Designing a minibinder against a Priestia flagellar operon protein

The target, a TIGR03826 family flagellar operon protein from Priestia, or possibly one domain of it: MSQLLNCPTCGSLFIQNSFISVCNDCYKEEIAHYERIGEFIRNRDNRLLTLEEITEATGVPIPLFYKFVRKGWLQLSYLPNVYYQCEVCHQETREGRICNSCRYDFRKDLEIYEREQTLKKE

The starting binder, 68 residues long: PSPKDEREAARKLREITKKAKAGAASAIALIKELMALLNEMEEKGLDSPKLNTMAVELGQMLIEMAQQ

In silico complex, binder last:
């Protein structure tokens, strides 16, 4: 569902949806980073680098690199030495932004939440 | 996402841009048209650098027009 929001980076007004999360000026910077990564990894030797080495060489912030992976614009299958860092436990994983162990814990927490909803009282 | 759906979304974005430049509708009405198109793009999974660039540029233009 699209809506009018202030850009989380600069505060400028923009129209947000699931695929557009920043204003035009910030978006232009994101696209420039995406293109720089794409050019950098055209060299097969650069595909063997770690996340830290790639982001340091290209100047791309790590959160933005992960954003491109989430969008499917970058394929980790081409980058064998790049891992996600689980956002909950901070361990390296290739499964996604949240490792399977933390997903399991979340499902347990959801079961507790659902039980509390049946109480309906504050 | 299909290439046909991507071309159709791009065409609709250009159509809204043309209306804005021609003064054919108010900025607020065109913002609502853009928001409906962005909902359609989301439903169809149309998440490409090209389409998103067109959409954010158009959104900025329309917002600036609405603030004048």
């Amino acid at each position: 569902m699209s809506q009018l929001l202030n850009c989380p980076t600069c505060g400028s007004l923009f129209i947000q949806n699931s695929f557009i999360s920043v204003c035009n000026d910030c978006y232009k910077e994101e696209i420039a980073h995406y293109e720089r990564i794409g050019e950098f990894i055209r060299n097969r030797d650069n595909r063997l680098l770690t996340l830290e080495e790639i982001t340091e060489a290209t100047g791309v912030p790590i959160p933005l690199f992960y954003k491109f992976v989430r969008k499917g614009w970058l394929q980790l299958s081409y980058l064998p030495n790049v891992y996600y860092q689980c956002e909950v436990c901070h361990q390296e994983t290739r499964e996604g932004r949240i490792c399977n162990s933390c997903r399991y814990d979340f499902r347990k927490d959801l079961e507790i939440y659902e039980r509390e909803q049946t109480l309906k009282k504050e | 996402p299909s290439p046909k759906d991507e071309r159709e979304a791009a065409r609709k974005l250009r159509e809204i841009t043309k209306k804005a430049k021609a003064g054919a509708a108010s900025a607020i009405a065109l913002i609502k048209e853009l928001m409906a198109l962005l909902n359609e793009m989301e439903e169809k999974g149309l998440d490409s650098p090209k389409l998103n660039t067109m959409a954010v540029e158009l959104g900025q233009m329309l917002i600036e027009m609405a603030q004048q």

The binder's second helix lies along the target's Met1, Ser2, Gln3, Ile15, Asn17 and Ser18. The following loop reaches target Phe19, Lys71 and Trp73, and the third helix crosses Leu4, Leu13, Phe14, Ile20, Asn24 and Tyr27. Every structure and outcome here is a model prediction, and experiments might show something different. Edits are always to the binder, and each candidate is compared with the running best, initially the starting design.

Candidate 1. We begin with Asn39→Asp/Val56→Leu. Asn39, in the second helix, touches target Met1 and hydrogen-bonds to Ser2, while Val56, in the third, rests against Ile20, Asn24 and Tyr27. Predicted binding is much stronger, and this becomes the running best. Asp39 keeps the Ser2 bonds, and Leu56 extends its reach to target Phe14 and Cys23. Nearby, binder Pro49 picks up target Ile31, and binder Asn52 gains a hydrogen bond to Tyr27. The longer leucine plausibly fills a largely hydrophobic hollow better, though the two edits share the credit.

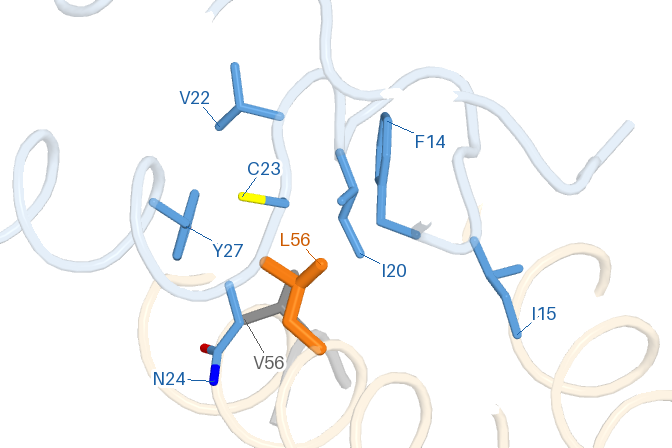
Val56→Leu beside target Phe14, Ile20, Cys23, Asn24 and Tyr27, with the old side chain gray, the new one orange and target residues blue. Only one of the repeated predictions is pictured each time, with dashes for its possible hydrogen bonds; some don't hold up in repeat predictions, and the text doesn't count them.

Candidate 2. Next comes Asp39→His/Glu42→Arg. Both acids are in the second helix: Asp39 bonds to target Ser2, and Glu42 to Ser18 and the backbone of Met1. The modelled interaction gets much weaker, and the binder has no reliable placement. Carboxylates are good hydrogen-bond acceptors, so trading them for a ring and a long, positive donor may undo this polar attachment.

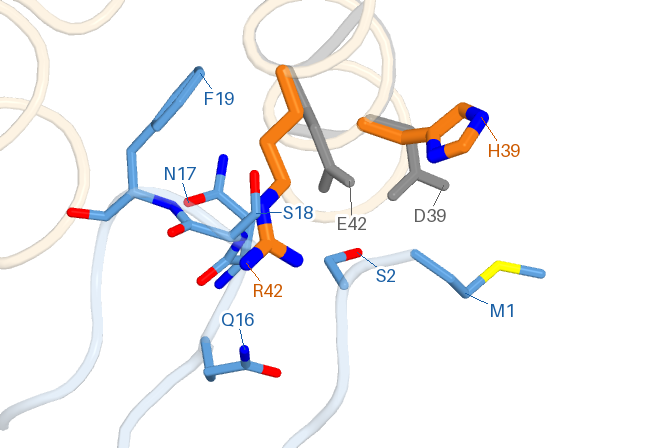
Asp39→His/Glu42→Arg, overlaid on the earlier pose near target Met1, Ser2 and Ser18.

Candidate 3. Glu42→Asn/Gly45→Thr changes that same partner of target Met1 and Ser18, along with a loop glycine that only grazes Phe19. This is expected to be a weaker binder. Asn42 bonds to target Asn17 and the Ser18 backbone but loses Met1, while Thr45 still just brushes Phe19. Asparagine may be too short to span the site, although losing a flexible glycine could also matter.

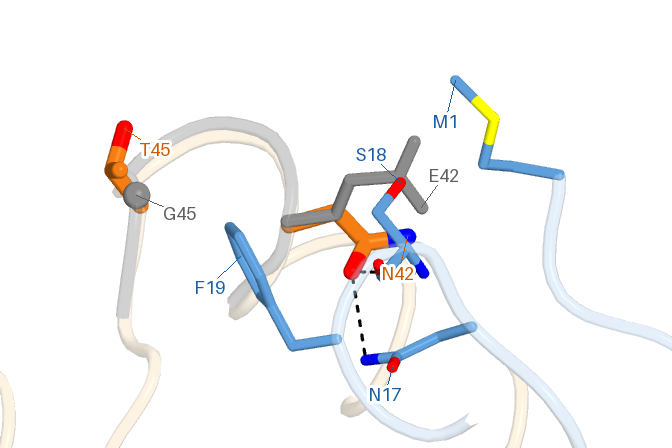
Glu42→Asn/Gly45→Thr with target Met1, Asn17, Ser18 and Phe19.

Candidate 4. In the third helix we try Pro49→His/Leu56→Phe. Pro49 lies against target Ile31 and Trp73, and Leu56 occupies the hollow between Phe14, Ile20 and Tyr27. Predicted binding is far weaker, with no dependable docking. A rigid phenyl ring may crowd the hollow, and histidine may be too polar for its neighbours; either could be responsible.

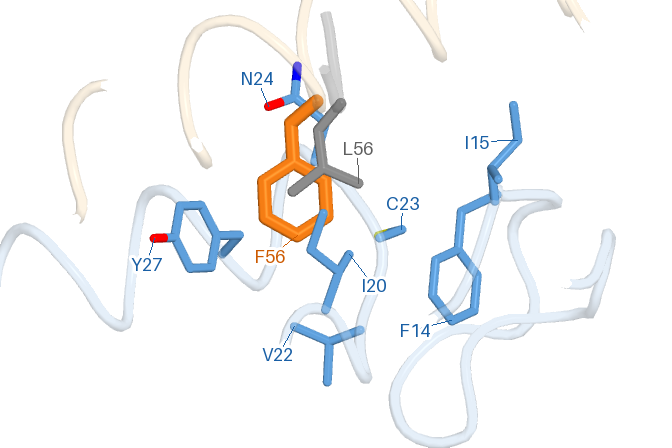
Leu56→Phe among target Phe14, Ile20, Cys23, Asn24 and Tyr27.

Candidate 5. Met35→Leu/Glu42→Tyr takes us back to the second helix. Met35 touches target Ser2, Gln3 and Ile15, and Glu42 links Met1 with Ser18. The result is expected to be a much weaker binder, whose position is uncertain. Tyrosine probably cannot reproduce glutamate's hydrogen bonds, and branched leucine may fit less easily than flexible methionine.

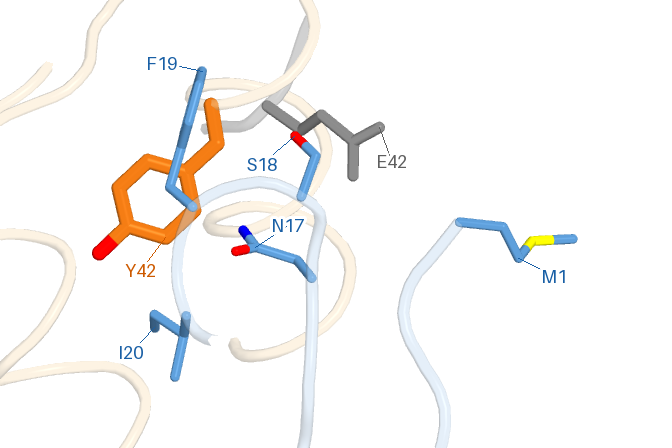
Glu42→Tyr, overlaid on the earlier pose near target Met1, Asn17 and Ser18.

Candidate 6. Now take Ser48→His/Asn52→Asp. Ser48, in the loop, skims target Tyr27 and Trp73; Asn52, in the third helix, contacts Ile20 and bonds to Tyr27. Here the modelled interaction gets far weaker, and no trustworthy complex emerges. Aspartate keeps asparagine's shape but puts a charge beside nonpolar surface, which may be costly, and histidine adds bulk near two aromatic rings.

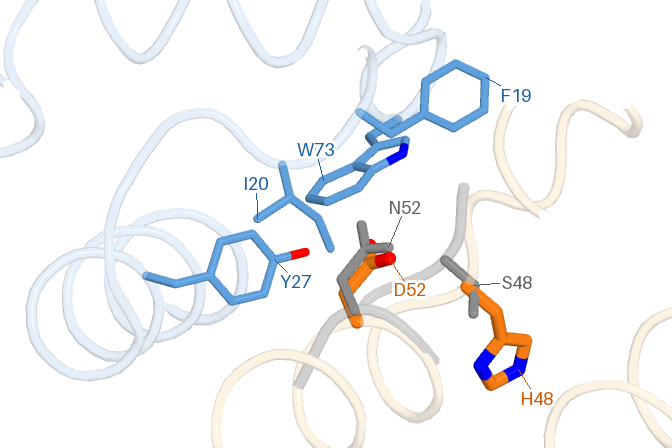
Ser48→His/Asn52→Asp, overlaid on the earlier pose beside target Ile20, Tyr27 and Trp73.

Candidate 7. Asp39→Leu/Asn52→Tyr replaces a polar residue in each contact helix, the first bonded to target Ser2 and the second to Tyr27. Predicted binding is much weaker, and the model cannot settle on an arrangement. Leucine's side chain cannot hydrogen-bond, and tyrosine may need more room than Ile20 and Tyr27 leave.

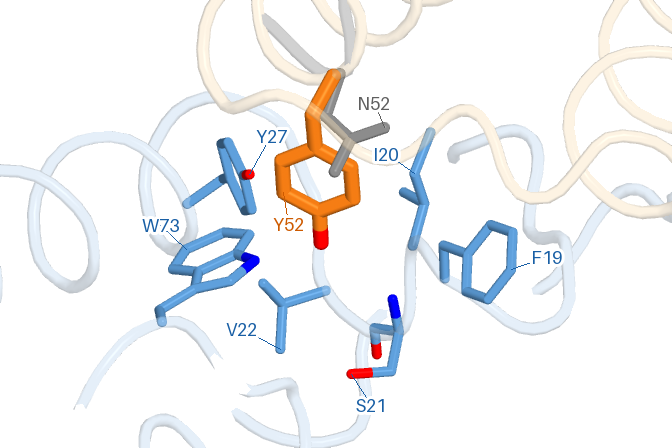
Asn52→Tyr, overlaid on the earlier pose near target Phe19, Ile20 and Tyr27.

Candidate 8. Consider Leu38→Ile/Asn52→Asp. Leu38, in the second helix, touches target Ser2, Ile15 and Asn17, with a backbone hydrogen bond to Asn17; Asn52 sits against Ile20 and Tyr27. We get what is expected to be a far weaker binder, without a credible pose. Asp52 again comes under suspicion, but isoleucine branches close to the backbone and could also disturb the helix's fit.

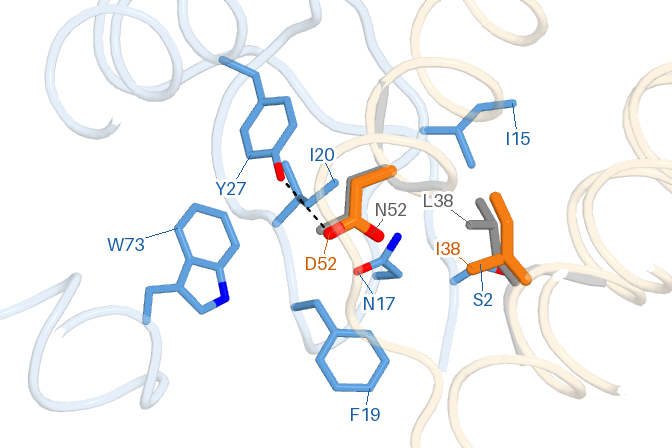
Leu38→Ile/Asn52→Asp with target Ser2, Ile15, Asn17, Ile20 and Tyr27.

Candidate 9. Thr53→Pro/Leu56→Gln alters two third-helix residues. Thr53 has only glancing contact with target Asn24 and Tyr27, whereas Leu56 nestles in the hollow beside them. The modelled interaction gets much weaker, leaving the binding geometry unresolved. Proline lacks the backbone hydrogen a helix needs, and glutamine brings a polar amide into mostly greasy surroundings, so both are plausible causes.

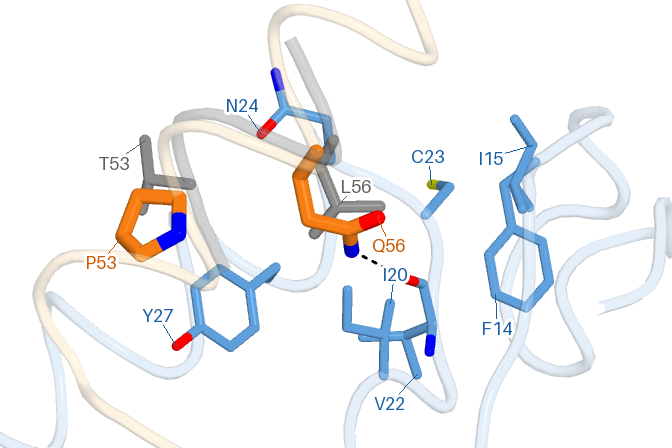
Thr53→Pro/Leu56→Gln beside target Phe14, Ile20, Asn24 and Tyr27.

Candidate 10. With Leu34→Pro/Glu57→Arg, we change a second-helix leucine resting on target Ile15 and a third-helix glutamate at the fringe of Asn24 and Lys28. Predicted binding is far weaker, and the binder is not placed with confidence. Proline probably distorts the helix while giving up hydrophobic contact, and arginine may be repelled by target Lys28.

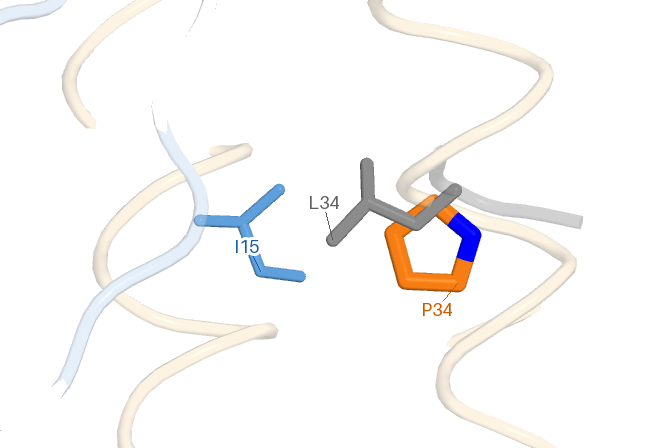
Leu34→Pro next to target Ile15.

Candidate 11. We turn to Ala25→Gly/Pro49→Ile. Ala25 lies in a loop with no consistent target contact, and Pro49 starts the third helix against target Ile31 and Trp73. This is expected to be a stronger binder, and both edits enter the running best. Ile49 keeps those partners and adds target Tyr34, while Gly25 stays out of the interface. Better coverage of this hydrophobic, aromatic patch is the likelier explanation, though an indirect effect of glycine remains possible.

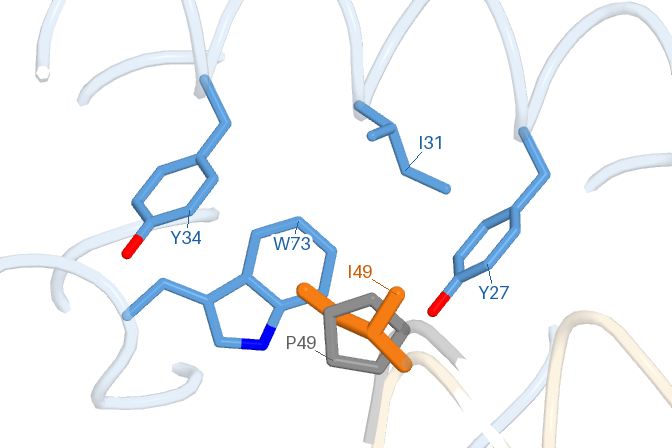
Pro49→Ile with target Tyr27, Ile31, Tyr34 and Trp73.

Candidate 12. The edits here are Asp39→Met/Leu46→Tyr. In the current running best, Asp39 touches target Met1 as well as bonding to Ser2, and Leu46, in the loop, grazes Phe19. The modelled interaction gets weaker. Met39 touches Met1 and Ser2 without hydrogen bonds, and Tyr46 gains no real hold on Phe19. Binder Ile31 picks up target Ile15, but binder Met35 loses its packing against Ser2, and Glu42 loses a bond to Ser18. The new nonpolar contact apparently does not repay what is lost.

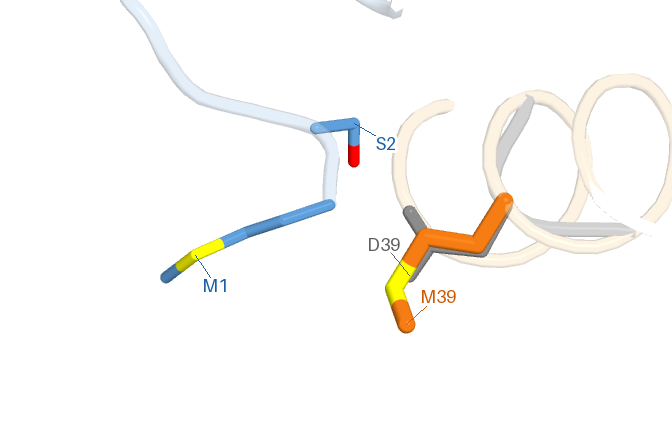
Asp39→Met beside target Met1 and Ser2.

Candidate 13. Asp39→Asn/Ile49→Pro restores two starting residues. Asp39 engages target Met1 and Ser2, and Ile49 covers Ile31, Tyr34 and Trp73. Predicted binding is weaker. Asn39 retains the Ser2 bonds but not the Met1 contact, and Pro49 falls short of Tyr34. That is consistent with isoleucine being useful at 49, although this pair cannot separate it from the change at 39.

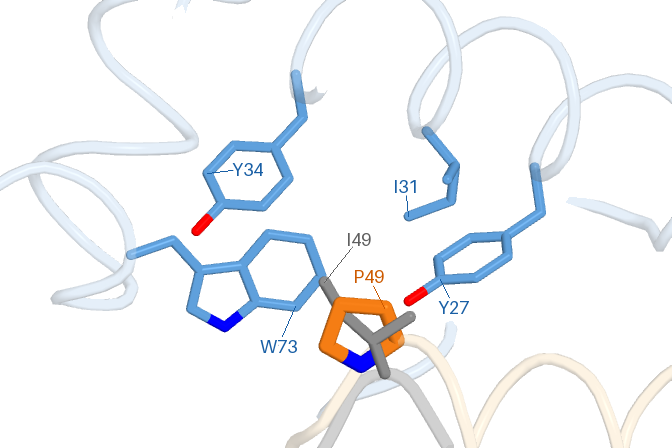
Ile49→Pro with target Ile31, Tyr34 and Trp73.

Candidate 14. Met35→Tyr/Ile63→Met involves both contact helices. Met35 lies against target Ser2, Gln3 and Ile15, and Ile63 against Leu4, Leu13 and Phe14. The variant is expected to be a weaker binder. Tyr35 keeps the backbone bond to Ser2 and still touches Gln3 and Ile15, but no longer packs against Ser2; Met63 retains only Leu13. Branched isoleucine seems to cover this hydrophobic strand surface better, though tyrosine may contribute to the decline.

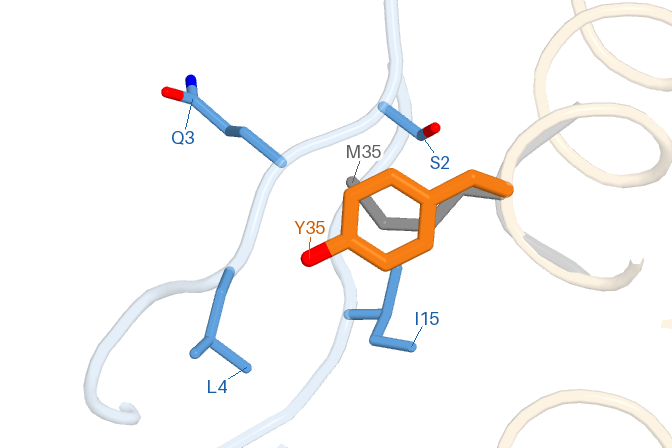
Met35→Tyr near target Ser2, Gln3, Leu4 and Ile15.

Candidate 15. Now we have Leu46→Val/Asn52→Asp. Leu46 is at the edge of target Phe19, and Asn52 contacts Ile20 and Tyr27, with no hydrogen bond in this running best. The modelled interaction gets weaker. Val46 remains peripheral, while Asp52 keeps both neighbours and bonds to Tyr27, so aspartate can be accommodated here. However, binder Leu38 loses target Asn17, and Glu42 loses its bond to the Ser18 backbone. A local gain may come with a shift that loosens the second helix.

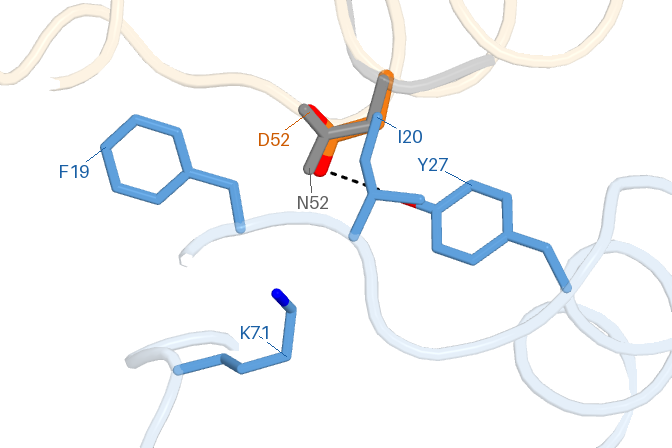
Asn52→Asp with target Phe19, Ile20, Tyr27 and Lys71.

Candidate 16. Glu42→Leu/Leu56→Phe changes the acid bonded to target Met1 and Ser18 and the leucine in the hollow by Phe14 and Tyr27. Predicted binding is much weaker, with no convincing bound structure. Leu42 cannot make the side-chain hydrogen bonds, and Phe56 may again be too bulky.

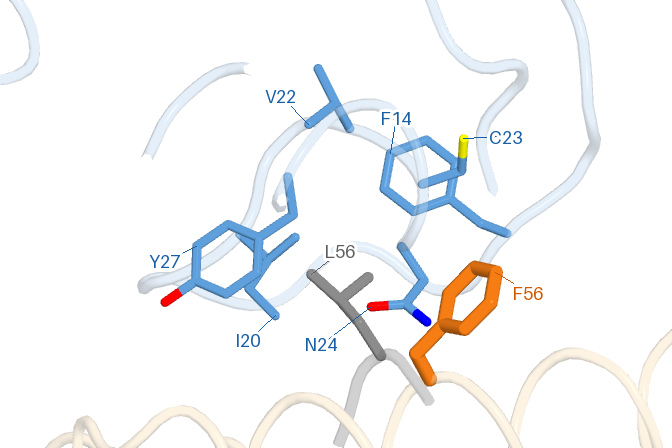
Leu56→Phe beside target Phe14, Ile20, Cys23 and Tyr27.

Candidate 17. Glu42→Ile/Leu56→Ala edits the same two residues, with the same target partners. This is expected to be a far weaker binder, and its placement is unreliable. Isoleucine removes the carboxylate, and alanine probably leaves the hollow underfilled. Since position 42 changes too, the size preference at 56 remains an inference.

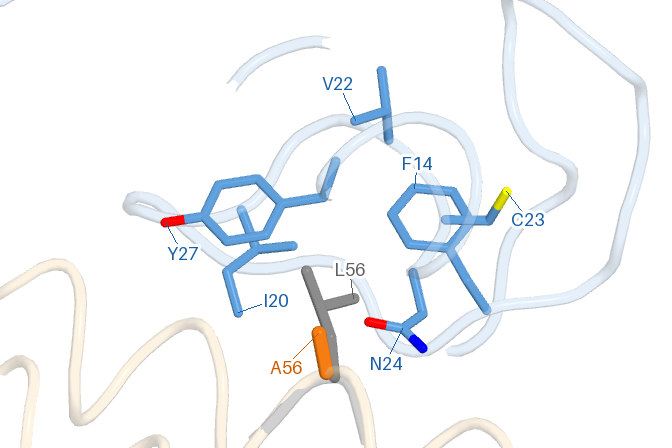
Leu56→Ala among target Phe14, Ile20, Cys23, Asn24 and Tyr27.

The best design overall is candidate 11, carrying Ala25→Gly/Asn39→Asp/Pro49→Ile/Val56→Leu. Its predicted binding is much stronger than that of the start, and its interface is modelled with confidence.

Its sequence: PSPKDEREAARKLREITKKAKAGAGSAIALIKELMALLDEMEEKGLDSIKLNTMALELGQMLIEMAQQ

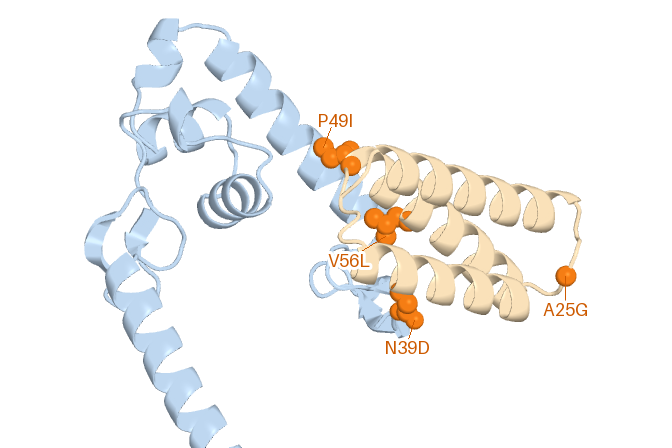
The final complex, with the target pale blue, the binder pale orange and the side chains that differ from the start as orange spheres.

So what does this target want? Along the binder's third helix, the predictions favor medium-sized, branched hydrophobic side chains: Ile49 against target Ile31, Tyr34 and Trp73, Leu56 in the hollow by Phe14, Ile20 and Tyr27, and Ile63 against Leu4, Leu13 and Phe14. Between them, they favor neutral Asn52. Along the second helix, they favor Leu34, Met35 and Leu38 around target Ile15, followed by hydrogen-bond acceptors: Asp39 for Ser2, and the longer Glu42 for Met1 and Ser18. Binder Asp47 forms a salt bridge with target Lys71, and binder Gln60 bonds to Asn24, though neither is tested by an edit.

The predictions disfavor nonpolar or bulky replacements at 39 and 42, aspartate or tyrosine at 52, an aromatic, polar or tiny side chain at 56, and proline within the body of a contact helix. Because every candidate pairs two edits, these preferences rest on contacts and recurring patterns, and no single edit's effect is established.